Designing a nanobody against a WYL domain-containing protein

Target, a WYL domain-containing protein from Clostridiaceae: MEVLLTPIEVVATFTQDGRISPVRFRILRPDFGNETFFIHQITRRQRQRLGKKLIDIYTCKGRVQDYDRIFELKHEIHSGRWFLYRI

Starting nanobody, numbered sequentially along the chain: QVQLQESGGGLEQPGGSLRLSCATSGVSSSNAKRGWYRQAPGKQRELVATFIDVDEAYYADFVEGRFTISRDNAKNTVYLQMNGLRPEDTAVYYCHAFGFGSSRSRFGSYWGQGTQVTVSS

Here is the predicted structure of the unmutated complex.
Amino acid sequence: MEVLLTPIEVVATFTQDGRISPVRFRILRPDFGNETFFIHQITRRQRQRLGKKLIDIYTCKGRVQDYDRIFELKHEIHSGRWFLYRI
Amino acid sequence: QVQLQESGGGLEQPGGSLRLSCATSGVSSSNAKRGWYRQAPGKQRELVATFIDVDEAYYADFVEGRFTISRDNAKNTVYLQMNGLRPEDTAVYYCHAFGFGSSRSRFGSYWGQGTQVTVSS
């Protein structure tokens, strides 16, 4: 999987114990409209410290176009920004 | 058909500078983001710099402020200005586009052939 860092819009649920579960994301497509991608399963959650940034990495299975894919989402905790990190 | 062609690599001394260029066709900057990766012998290809928004770029930690990514949309060209070169920067540098190309292109990655950068120790 290649590192990409594509900014994404994410819809997530928050549980009472404070877990964040991303459910779907969108990638901006100005010429073709936004495309939404659904997350079927989160298989791994990792928290990393990268310098002074706190980052969560989510390993996911979901459908991308016509194929089931494994991909990683990155959440920068302090900025609130989300990225399609690897696919 | 998406095409990416790198140029500007070569041999340089430590502390020197190079400017890499990548001419792209078959992809619009609004549908795909572009960046630079490198691969040293025996290592996996790694991200050097990429655009993440219209006016925003990400740089790998090892760049340490030495490289600058830029673009000329009229020429459909992306650049990497490399200053303060070090022997550990020796690698093949690849231009990369990610996203959607033309309406017939699949979502994914597109790569150039690469350009060699060599920094003598």

All structures and binding changes described here are computational predictions, not experimental observations.

1. What does K33->N/T50->I, in the binder's CDR1 and CDR2, do to binding? Result: The design is expected to be a much weaker binder, so the starting design remains the parent sequence. K33 hydrogen-bonds to the backbone of target L4 and rests against target T6, while T50 only grazes L4. The variant cannot be placed reliably. Asparagine may be too short to reach as lysine does, though either swap could be responsible.

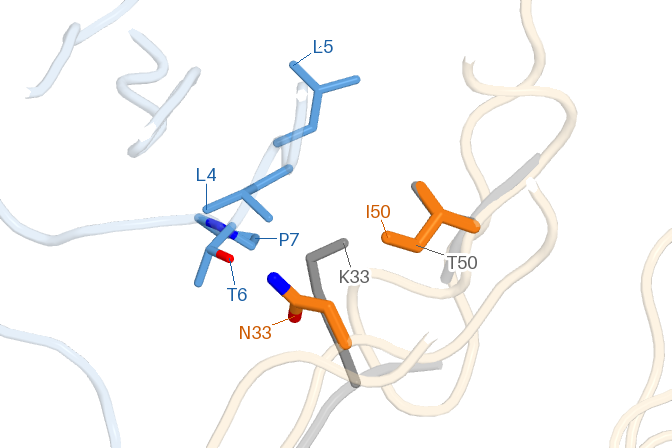
K33->N/T50->I overlaid on the parent's pose near target L4, L5, T6 and P7, with old side chains gray, new ones orange and target residues blue. Throughout, dashed lines are the polar contacts of just the one model drawn; the description keeps to bonds found in a majority of the models.

2. How does the CDR3 pair F98->Y/S103->K fare? Result: It is expected to reduce affinity. F98 lies against the target's hydrophobic L4, L84 and I87, whereas S103 has no lasting contact. The new binding arrangement is uncertain, but a hydroxyl may be unwelcome among those nonpolar side chains.

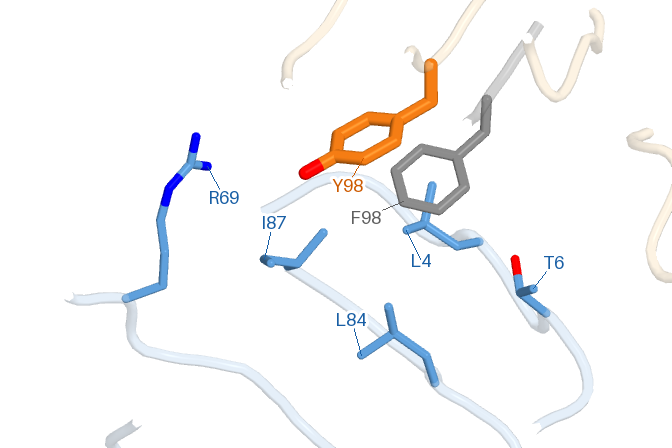
F98->Y with target L4, T6, L84 and I87.

3. What about N31->H alone, in CDR1? Result: Predicted affinity is essentially unchanged, and the parent sequence stays. N31 leans on target D31. Histidine adds a hydrogen bond to that aspartate and touches target F32, while binder S102 meets F32 and binder S109 hydrogen-bonds to target E2. Extra contacts need not mean a better design.

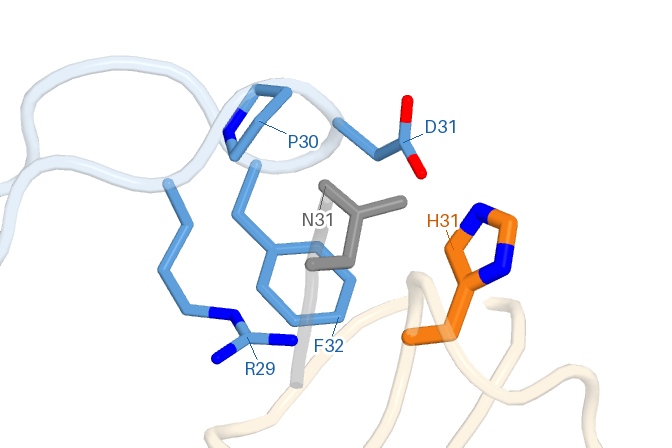
N31->H beside target R29, P30, D31 and F32.

4. Does Y58->L in CDR2 make a difference? Result: A much weaker binder is expected. Y58 sits against target L5, and with leucine no dependable pose emerges. Since this is the only swap, hydrophobicity alone seems insufficient here; the tyrosine's broad ring or its hydroxyl probably matters.

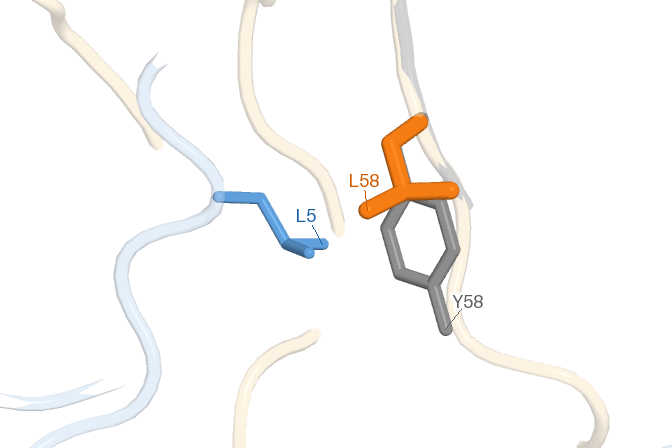
Y58->L superimposed on the parent's pose beside target L5.

5. What follows from F100->Y/R104->S in CDR3? Result: The pair is expected to enhance affinity, and this design becomes the parent sequence. F100 lay against target R29; Y100 meets target D31 and F32 and hydrogen-bonds to target E35. Binder R106 gains contact with target Q65, including a backbone hydrogen bond, while binder N31 leaves D31. A hydroxyl plausibly suits this polar patch. Position 104 makes no stable contact before or after, but its swap may still contribute.

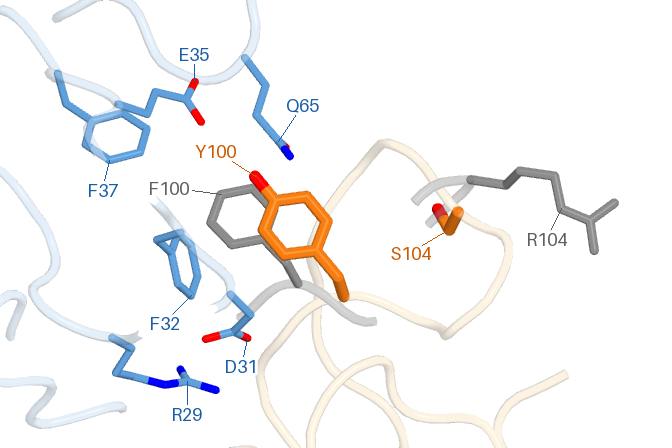
F100->Y/R104->S with target R29, D31, F32 and E35.

6. Where does S29->G/Y100->D, in CDR1 and CDR3, lead? Result: This is expected to be a far weaker binder. S29 has no regular partner on the target, but Y100 has D31, F32 and E35. Although the variant's placement is unresolved, aspartate would remove the ring and bring negative charge near two acidic residues, a likely penalty.

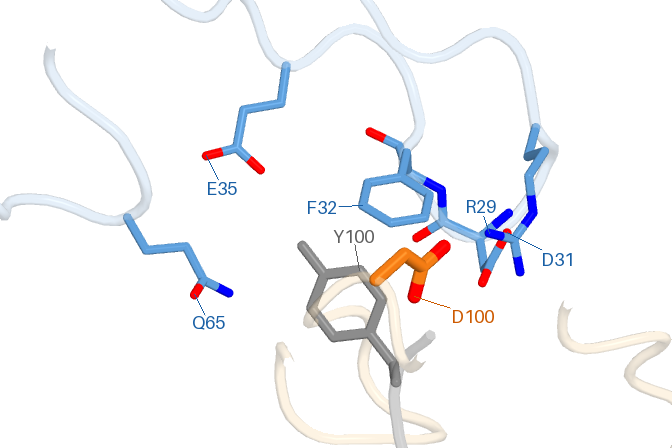
Y100->D overlaid on the parent's pose among target R29, D31, F32 and E35.

7. Can moving one methyl group, with I52->L in CDR2, change anything? Result: The design is expected to be a stronger binder and takes over as the parent sequence. I52 touches target L5 and P7; leucine keeps both and also reaches target F83. The gain belongs to this single swap, probably because branching farther from the backbone fits the hydrophobic patch better.

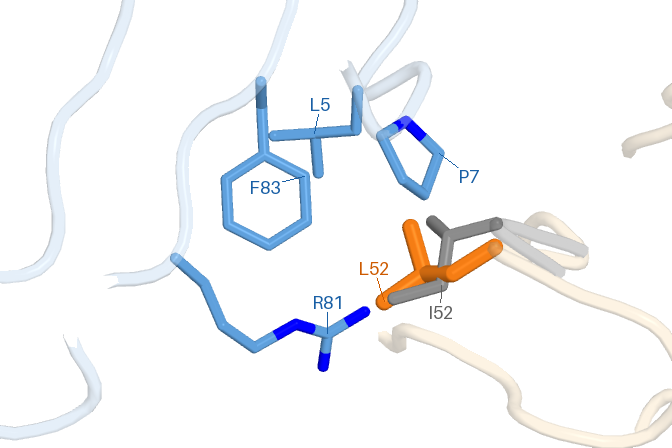
I52->L with target L5, P7, R81 and F83.

8. How does K33->Q/Y100->S, in CDR1 and CDR3, compare? Result: Affinity is expected to fall sharply. K33 holds the backbone of target L4 and touches T6, and Y100 links to target E35. No trustworthy pose is found. Glutamine lacks lysine's charge and serine offers a hydroxyl without tyrosine's reach, so either could explain the drop.

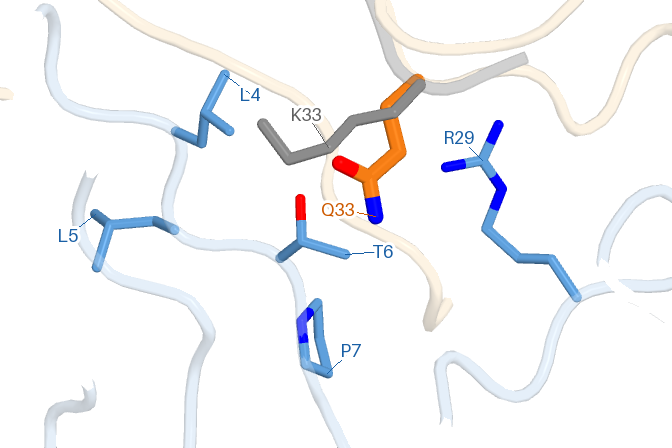
K33->Q placed on the parent's pose near target L4, L5, T6 and P7.

9. What happens with the CDR3 neighbors R106->N/F107->Y? Result: The prediction is a much weaker binder. R106 hydrogen-bonds to the backbone of target Q65 and lies along Q65 and Y67, while F107 nestles among target F32, F37, V64 and Q65. With the new geometry in doubt, a shortened side chain at 106 and a hydroxyl in largely nonpolar surroundings at 107 are both suspects.

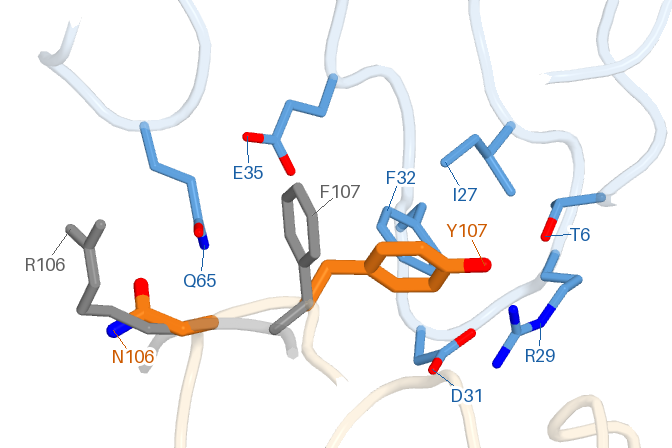
R106->N/F107->Y superimposed on the parent's pose near target I27, F32, E35 and Q65.

10. And A57->T/F107->L, in CDR2 and CDR3? Result: These swaps are expected to reduce affinity. Position 57 has no consistent contact either way. L107 keeps target F37, gives up F32 and V64, meets I27, and makes a backbone hydrogen bond to Q65. Elsewhere, binder K33, F98 and Y100 pick up target L5, L84 and R29, respectively, while binder N31, Y37 and L52 lose contacts with target R29, E2 and F83. This reshuffling does not show which swap is costly.

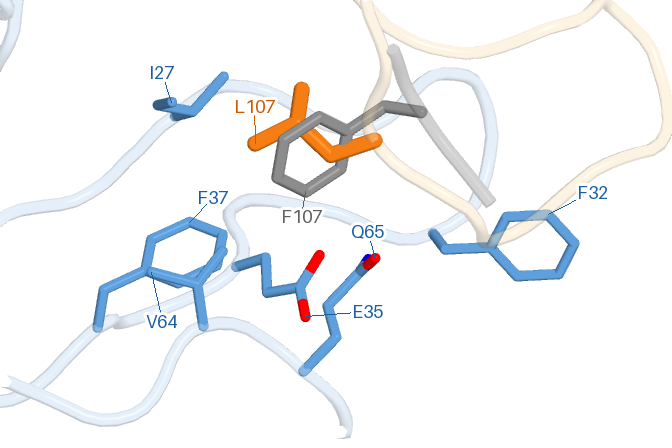
F107->L with target I27, F32, F37, V64 and Q65.

11. What do the conservative CDR3 swaps F98->L/R106->K bring? Result: They are expected to reduce affinity greatly. Here F98 touches target L4 and makes a backbone hydrogen bond to target R29, and R106 engages target Q65 and Y67. The variant has no convincing placement. Hydrophobicity and charge are preserved, which suggests that the shape of the ring or the guanidinium group counts.

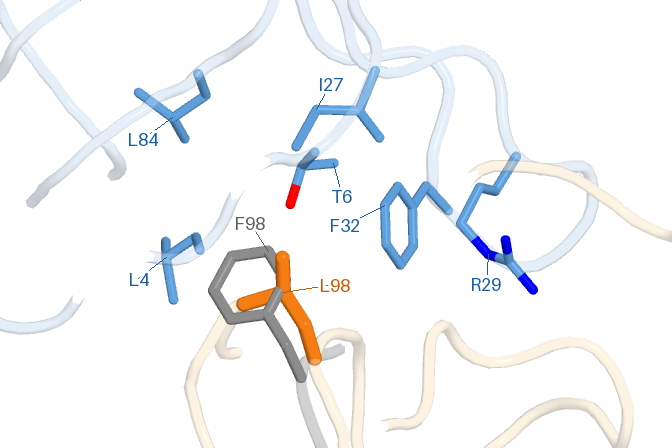
F98->L with target L4, T6, R29 and L84.

12. What comes of L52->F/G99->H, in CDR2 and CDR3? Result: A far weaker binder is expected. L52 fits against target L5, P7 and F83, and G99 just brushes target R29, D31 and F32. Both swaps add bulk, so crowding is plausible, as is lost loop flexibility at 99, but the pose is too uncertain to tell.

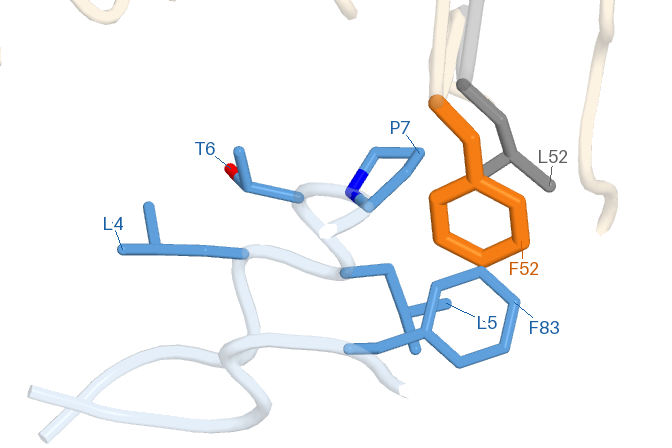
L52->F overlaid on the parent's pose near target L5, P7 and F83.

13. How does D53->N/F107->L, in CDR2 and CDR3, turn out? Result: It is expected to be a stronger binder and becomes the parent sequence. D53 had no persistent contact, and N53 barely reaches target R81. L107 again settles against target I27 and F37, with a backbone hydrogen bond to Q65. Binder F98 gains target L84 and I87, Y100 trades target D31 for R29, and binder N31 and F98 lose backbone hydrogen bonds to R29. Design 10 carries the same leucine on the same parent with the opposite outcome, so the companion swaps evidently matter, though their sparse contacts do not explain why.

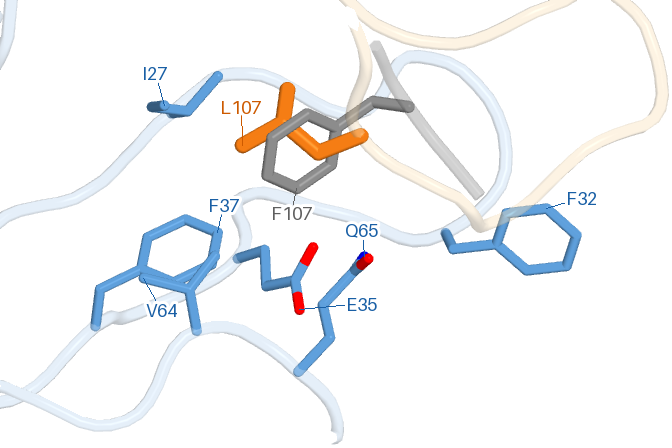
F107->L among target I27, E35, F37, V64 and Q65.

14. What is the effect of T50->V/Y100->D, in CDR2 and CDR3? Result: Expected affinity drops steeply. T50 only skims target L4, while Y100 rests on target R29 and hydrogen-bonds to E35. As in design 6, a variant with aspartate here finds no secure pose, consistent with losing the ring and facing E35 with a like charge. Valine's share is unknown.

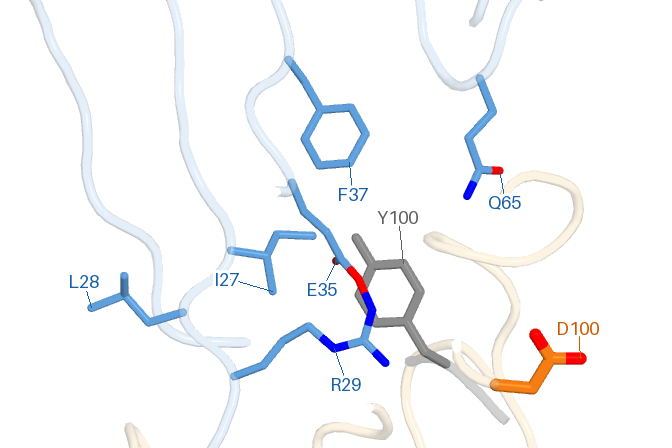
D100 from the Y100->D swap, with target I27, R29, E35 and F37.

15. What of F98->L/L107->N in CDR3? Result: This design is expected to bind much more weakly. F98 covers target L4, L84 and I87, and L107 covers target I27 and F37. The complex is poorly defined, but shrinking one hydrophobic side chain and making the other polar probably leaves both patches badly matched.

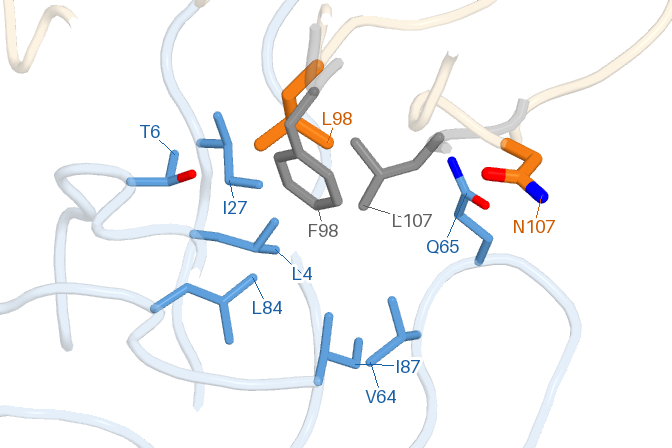
F98->L/L107->N with target L4, I27, L84 and I87.

16. How does another CDR3 pair, F98->M/S109->W, compare? Result: It is expected to reduce affinity substantially. M98 abandons target L4, L84 and I87 for T6 and I27. W109 meets target L4, Q65 and I87, where serine only grazed L4. Binder S29 gains a hydrogen bond to target D31, and binder S105 loses its backbone bond to Q65. Tryptophan seems to take over part of phenylalanine's site without replacing it adequately.

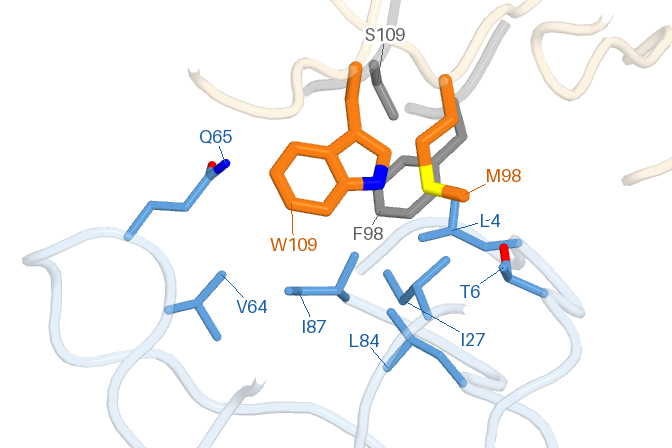
F98->M/S109->W with target L4, T6, I27, Q65 and I87.

17. What do the CDR3 charge swaps F98->R/R106->E do? Result: The design is expected to be a far weaker binder. F98 sits in its hydrophobic patch, and R106 now touches target Q65 and forms a salt bridge with D66. No pose is well supported. Arginine would put charge among nonpolar residues and glutamate would face an aspartate, both probably unfavorable.

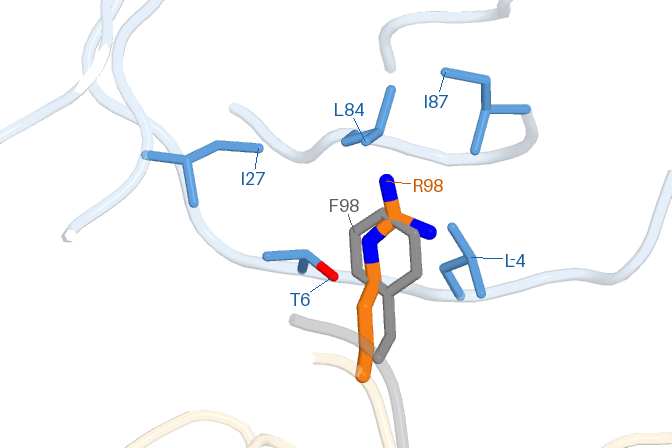
F98->R placed on the parent's pose near target L4, L84 and I87.

18. Where does Y58->L/Y100->G, in CDR2 and CDR3, leave the binder? Result: Much lower affinity is expected. The swaps remove the ring against target L5 and the one spanning target R29 and E35, and the binder's position becomes uncertain. Y58->L was damaging alone in design 4, so glycine's contribution cannot be judged.

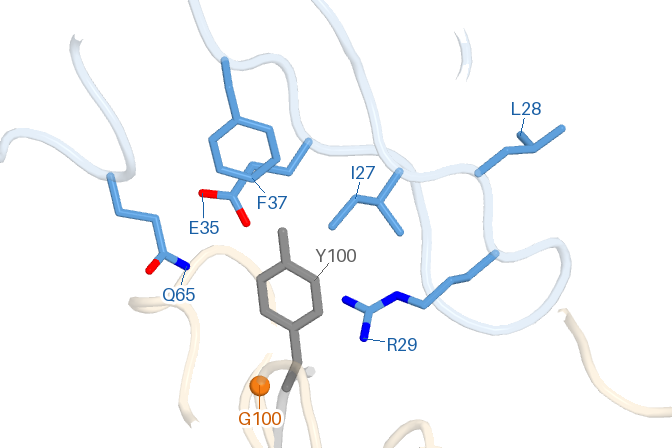
Y100->G with target I27, R29, E35 and F37.

The best overall is design 13, carrying I52->L/D53->N/F100->Y/R104->S/F107->L. It is expected to be a much stronger binder than the start, with moderate confidence in its predicted interface.

Final sequence: QVQLQESGGGLEQPGGSLRLSCATSGVSSSNAKRGWYRQAPGKQRELVATFLNVDEAYYADFVEGRFTISRDNAKNTVYLQMNGLRPEDTAVYYCHAFGYGSSSSRLGSYWGQGTQVTVSS

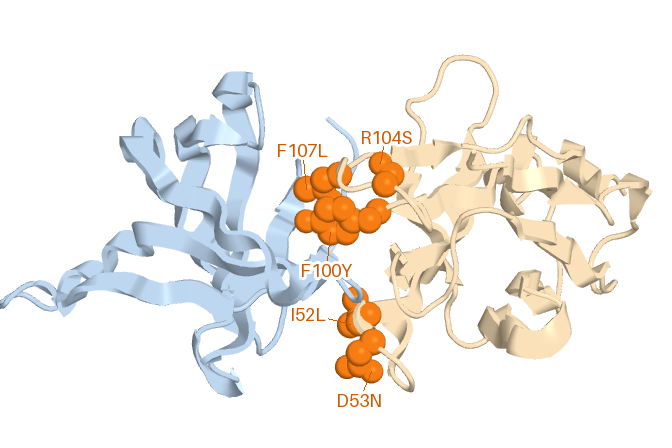
The final complex, with the target pale blue, the binder pale orange and side chains that differ from the start as orange spheres.

What does this target want from a binder? The predictions favor well-fitted hydrophobic side chains: F98 against target L4, L84 and I87, Y58 against L5, L52 against L5 and P7, and leucine or phenylalanine at 107 near I27 and F37. Around these, they favor long side chains with polar tips: K33 to the backbone of target L4, Y100 to E35, and R106 to Q65 and D66. The remaining support was never varied: binder Y37, R45 and W111 gather around target E2, binder E56 pairs with target R81, and binder S105 makes a backbone bond to Q65.

The predictions argue against replacing the rings at 58 and 98, small or acidic residues at 100, polar groups at 107, shortening K33 or R106, and added bulk at 52 or 99. Only the preferences for leucine over isoleucine at 52 and tyrosine over leucine at 58 rest on single swaps; the others are inferred from pairs.